A protein surface that mixes small nonpolar side chains with charged ones poses a double problem: a binder has to cover the greasy patches while compensating any charge it takes away from water. The site considered here, on a DUF2007 domain-containing protein from Alcaligenaceae, was such a surface. It was mostly helical, with alanines, valines and prolines set among glutamates and arginines. The binder was a nanobody, numbered sequentially along its chain.

Target sequence: MVPVYTPKSEPETAVIVALMEAYGIAYFMQGGAFGTMYPGPVSNSLNARTLMVEDDQAELARELLRPFL

Starting nanobody: QVQLVESGGGLVQAGGSLRLSCAASGLTISNLALGWFRQAPGKEREFVAAITWDGSTYYADSVKGRFTISRDNSKNTQYLQMNSLKPEDTAVYYCAAIEDLDYGSGRYRTYWGQGTQVTVSS

Predicted starting complex, target first:
Amino acid sequence: MVPVYTPKSEPETAVIVALMEAYGIAYFMQGGAFGTMYPGPVSNSLNARTLMVEDDQAELARELLRPFL
Amino acid sequence: QVQLVESGGGLVQAGGSLRLSCAASGLTISNLALGWFRQAPGKEREFVAAITWDGSTYYADSVKGRFTISRDNSKNTQYLQMNSLKPEDTAVYYCAAIEDLDYGSGRYRTYWGQGTQVTVSS
């Protein structure tokens, strides 16, 4: 699996997950636990989840994500 | 029981306009992400537009500048205003509502409508 995008917000993540499922792309969201390991004023980029997709679907996933870039 | 019911589809000449509606029941849309997809015969389902609960909008390149997604939370309904329609916009249009199942977990459930036919003649 390869990284393709880190959504900027929870609402954006919801749409992207629905998009991946609608197109049958094998994916998972990696990350999101950094804030619990470093409690305090940690940047949101360190708590972000990255969309990981199957290697041979990465090009299709990046094309589908153009509206979000 | 959750239902999404599309309406407003039909036959229109190229250059024309249609407004699609998607009324939800059994589900309150005010905190949901909402969207539209379309599928033409013999083609894959295609993303059209989405609107999030914070008001951000996203459009496929093929419709940007021509289509406008909106929501009316008081009517529990989303809309797709389609202007400057082209024959390649001919498809069954499906509305979607995306529910957050576990806040912050990245787990979502997508509800789909049954679809409404849009046919654009040249």

All structures and outcomes below were predicted by a model, and none was measured. Each mutant carried one substitution in the current lead, which at first was the starting nanobody.

The first mutant changed A to T at position 33, in CDR1, where the alanine grazed the target's P11, A14 and V15. Compared with the current lead, this produced looser predicted binding. The model could not place the mutant reliably, though a branched, polar side chain may have been a poor fit for this spot.

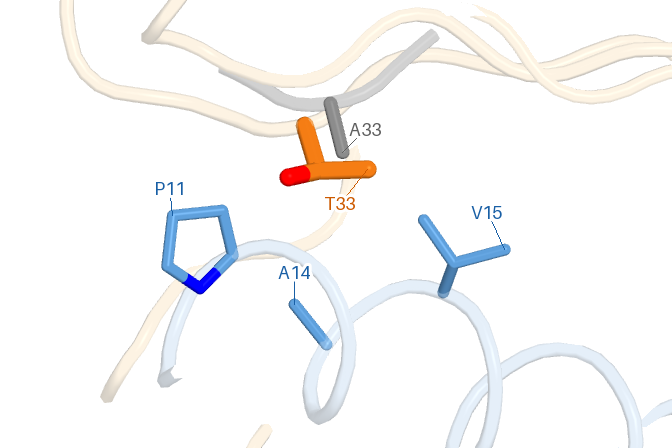
A to T at position 33 beside target P11, A14 and V15, with the old side chain gray, the new one orange and target residues blue. Dashes in these pictures mark polar contacts in a single prediction; a bond that most other predictions lack is treated as absent in the text.

Next came Y to R at position 58, in CDR2, where the ring lay against the target's E12, P67 and F68. This mutant was predicted to bind more loosely. Its placement was uncertain, but arginine was plausibly a poor stand-in for a ring resting on proline and phenylalanine.

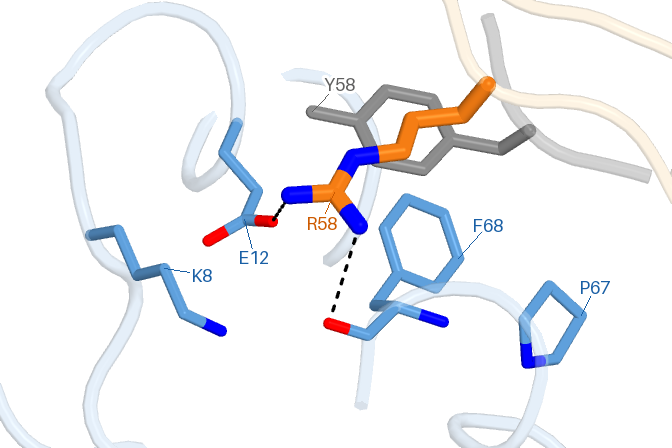
Y to R at position 58, with target K8, E12, P67 and F68.

Another CDR2 mutant had W to F at position 53, where tryptophan covered the target's E10, P11 and A14. With phenylalanine swapped in, the nanobody ended up a weaker predicted binder. No dependable arrangement emerged; perhaps the smaller ring could not span the same surface.

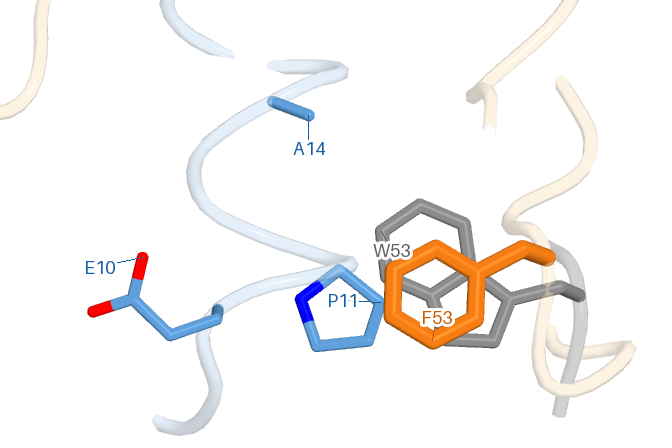
W to F at position 53, with target E10, P11 and A14.

In CDR3, Y to S at position 103 replaced a tyrosine that had no consistent contact with the target. The substitution seemed favorable to predicted binding, and it joined the current lead. Serine only brushed the target's E10, so any benefit probably came from shedding an awkward ring.

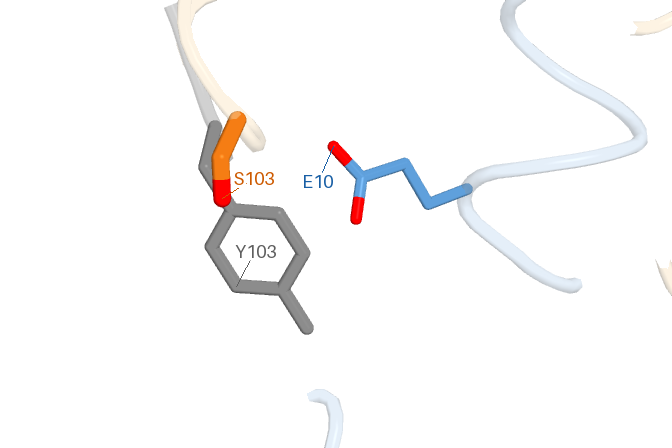
Y to S at position 103, with target E10.

T to R at position 110, also in CDR3, replaced a threonine in light contact with the target's A18. This left the nanobody's predicted hold looser. The model settled on no clear geometry, so contacts offered no explanation.

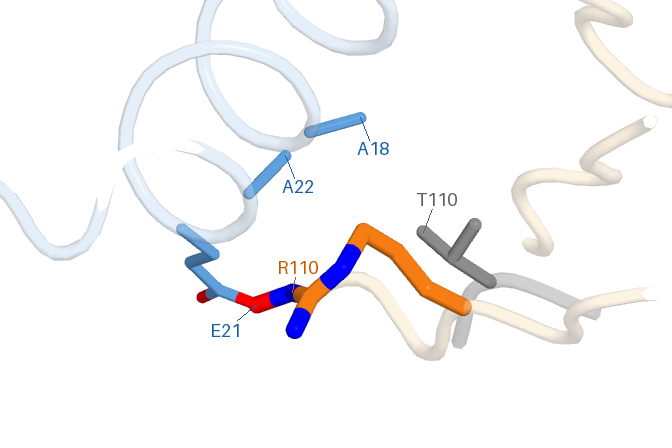
T to R at position 110, with target A18, E21 and A22.

W to M at position 53 put a flexible chain in place of the tryptophan lying over the target's E10, P11 and A14. It produced looser predicted binding than the current lead. Methionine kept only P11, and the binder's Y58 lost the target's P67. Together with the phenylalanine result, this suggested that the breadth of the indole ring mattered.

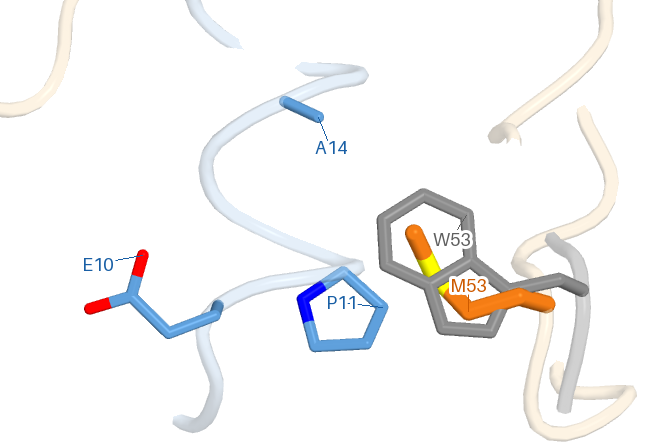
W to M at position 53, with target E10, P11 and A14.

Y to A at position 108 removed a CDR3 ring that rested on the target's T13, A14 and V17. This mutant was predicted to bind more tightly and became the current lead. Alanine just reached the target's A14, V17 and E21, while the binder's G106 gained a backbone hydrogen bond to target Y27. Removing bulk may have let the loop settle against the strand carrying Y27.

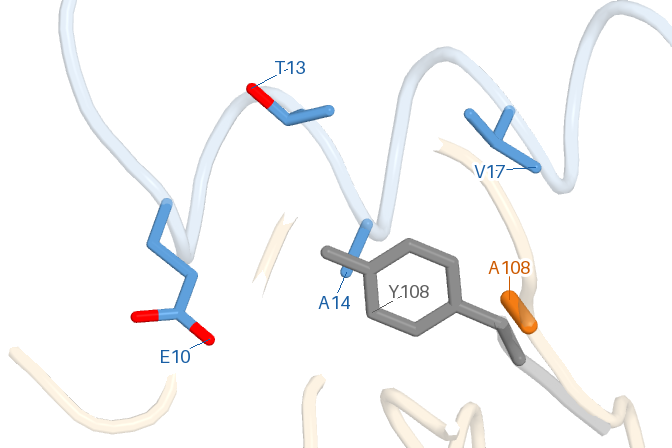
Y to A at position 108, with target E10, T13, A14 and V17.

In the same loop, S to M at position 105 replaced a serine that skimmed the target's M29 and R49. Swapping in methionine gave a stronger predicted binder, and the substitution was kept. Methionine lay against R49, and the binder's framework R45 recovered a hydrogen bond to the backbone of target A22. Arginine's long hydrocarbon stem can partner a nonpolar side chain, which may explain the gain.

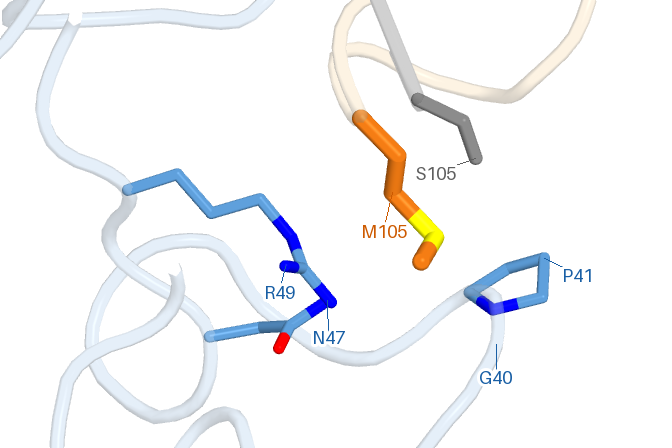
S to M at position 105, with target G40, P41, N47 and R49.

T to D at position 110 put a negative charge where threonine grazed the target's A18. It appeared strongly unfavorable to predicted binding. The mutant could not be positioned with confidence. Since arginine had also fared badly here, the sign of the charge was unlikely to be the whole cause.

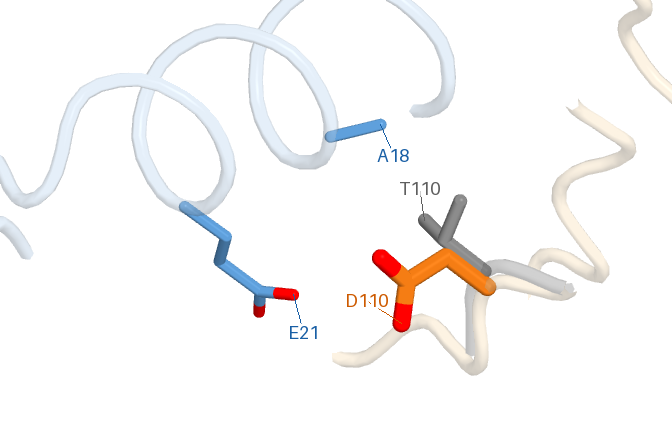
T to D at position 110, laid onto the earlier design's pose, with target A18 and E21.

Y to V at position 58 shrank the side chain that now rested on the target's P67 and F68. It left the predicted hold much looser. Valine still touched both, but elsewhere the binder's R45 and W112 lost target A22, and its D54 lost target P11. The ring may have helped seat the whole nanobody.

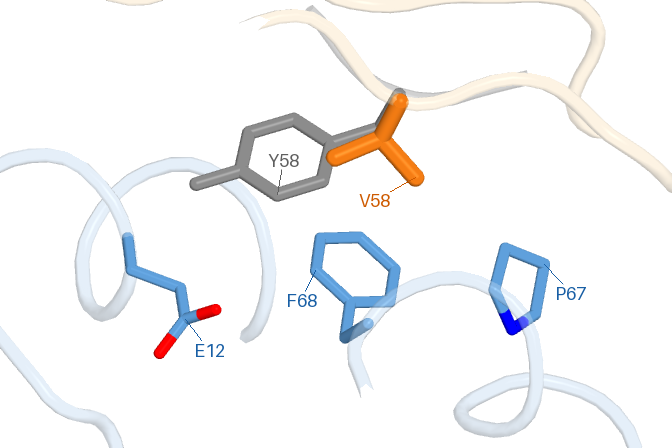
Y to V at position 58, with target E12, P67 and F68.

G to D at position 106 added a side chain to the CDR3 glycine that made a backbone hydrogen bond with target Y27. Against the current lead, this produced far looser predicted binding. Aspartate formed a salt bridge with target R49, and the binder's R45 gained a backbone hydrogen bond to target Y23. However, the Y27 bond disappeared, as did the contacts of binder M105 with target R49 and binder Y58 with target P67. The new ion pair apparently could not repay the disruption.

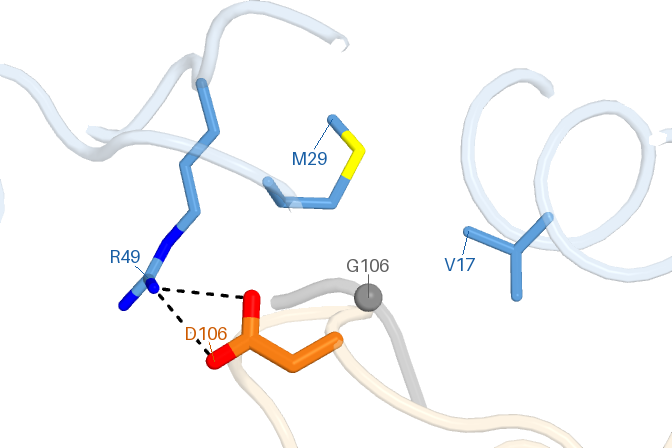
G to D at position 106, with target V17, M29 and R49.

G to R at position 106 gave the opposite charge to the same glycine, the partner of target Y27. This mutant was predicted to bind much more loosely. Arginine sat near the like charge of target R49, and the binder's M105 shifted from R49 to target T13. The other gains and losses matched those of aspartate. Both charges cost the Y27 bond, so the loop probably needed glycine's small size or backbone freedom.

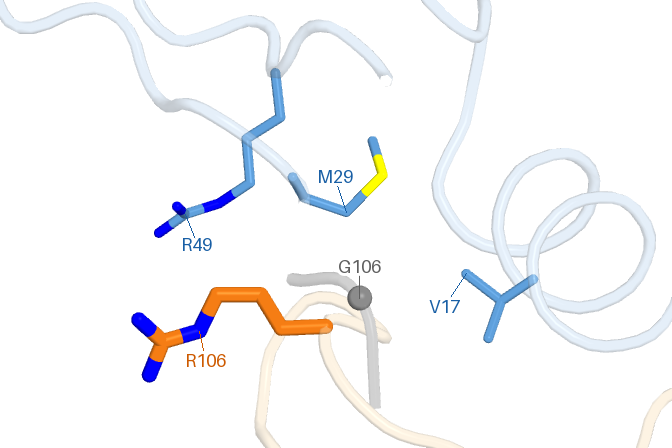
G to R at position 106, with target V17, M29 and R49.

T to S at position 110 removed just a methyl group from the threonine that brushed target A18. With serine in place, the nanobody ended up a far weaker predicted binder. Serine lightly touched the target's A18 and E21, which did little to explain so large a change. Threonine's branched shape, absent from every replacement tried, may have supported the local backbone.

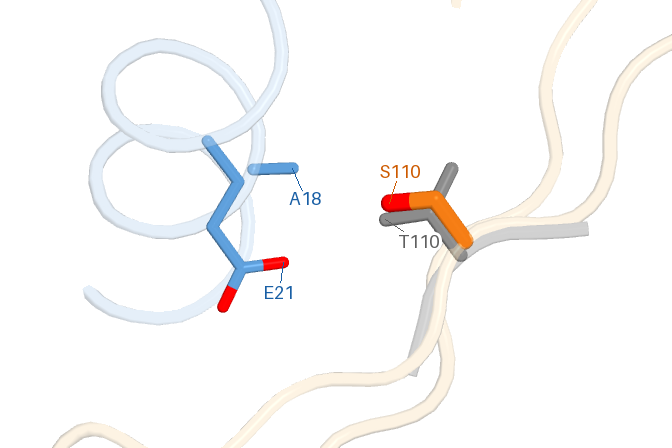
T to S at position 110, with target A18 and E21.

S to Y at position 103 restored the original ring where serine skimmed target E10. This seemed unfavorable to predicted binding. Tyrosine now leaned on E10 and the binder's F47 gained packing on target Y23, but the hydrogen bond from binder R45 to target A22 was lost. The comparison had favored serine in both directions, suggesting that the ring was hard to accommodate.

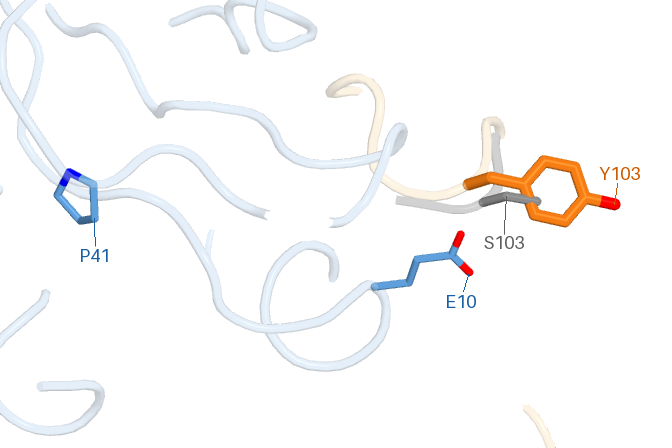
S to Y at position 103, with target E10 and P41.

D to L at position 100 replaced a CDR3 aspartate that sat close to the like charge of target E10. It left the predicted hold tighter, and this mutant became the current lead. Leucine nestled against the target's E10 and A14. The binder's S103 closed in on E10 and its F47 on target Y23, although its M105 lost target R49. Leucine likely both relieved repulsion and covered nonpolar surface.

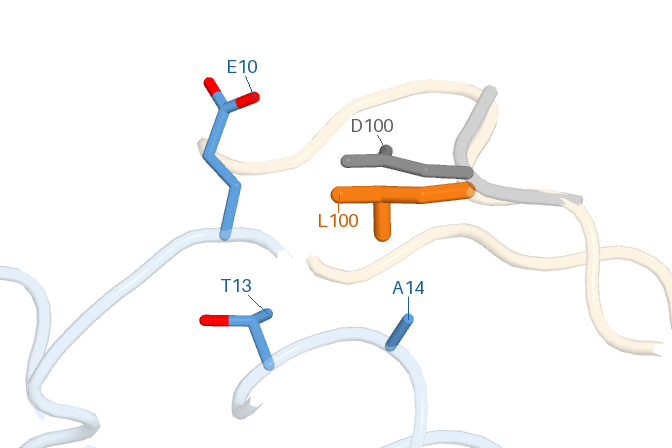
D to L at position 100, with target E10, T13 and A14.

Y to R at position 58 was then tried in this newer background, where the ring still lay on the target's P67 and F68. It produced much looser predicted binding. Arginine kept both contacts, adding a salt bridge to target E12 and a hydrogen bond to the P67 backbone, so the contacts alone did not explain the outcome. Exposed polar bonds compete with water, and they may have been worth less than the flat ring that valine also lacked.

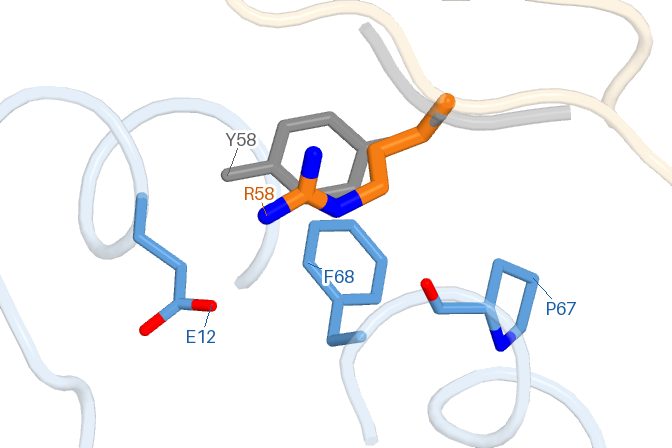
Y to R at position 58, with target E12, P67 and F68.

The best design overall combined D to L at position 100, Y to S at position 103, S to M at position 105 and Y to A at position 108, all in CDR3. It was predicted to bind far better than the starting nanobody, with a confidently modelled interface.

Final nanobody: QVQLVESGGGLVQAGGSLRLSCAASGLTISNLALGWFRQAPGKEREFVAAITWDGSTYYADSVKGRFTISRDNSKNTQYLQMNSLKPEDTAVYYCAAIELLDSGMGRARTYWGQGTQVTVSS

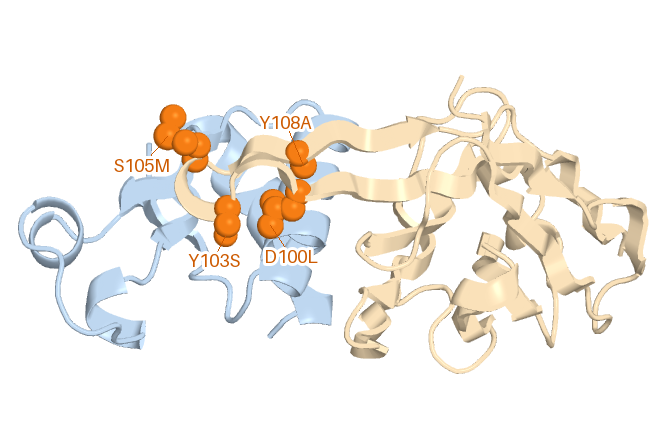
The whole final complex, with the target pale blue, the binder pale orange and the side chains that differ from the start as orange spheres.

For this target, the predictions favored broad aromatic side chains in CDR2: tryptophan at 53 over the target's E10, P11 and A14, and tyrosine at 58 on its P67 and F68. The binder's F37, F47 and W112 covered the target's L19, A22 and Y23, its I98 met target A14 and A18, its R45 bonded to the target backbone, and its D61 paired with target R66, although none of these was varied.

In CDR3, the predictions favored nonpolar leucine at 100, small residues at 103 and 108, and glycine at 106 for the backbone bond to target Y27. Methionine was preferred at 105, though its contact with target R49 did not last. Alanine at 33 and threonine at 110 were best left alone despite their faint contacts. The predictions argued against an acid at 100 beside target E10, tyrosine at 103 or 108, and giving up a well-seated ring or the loop glycine for a salt bridge.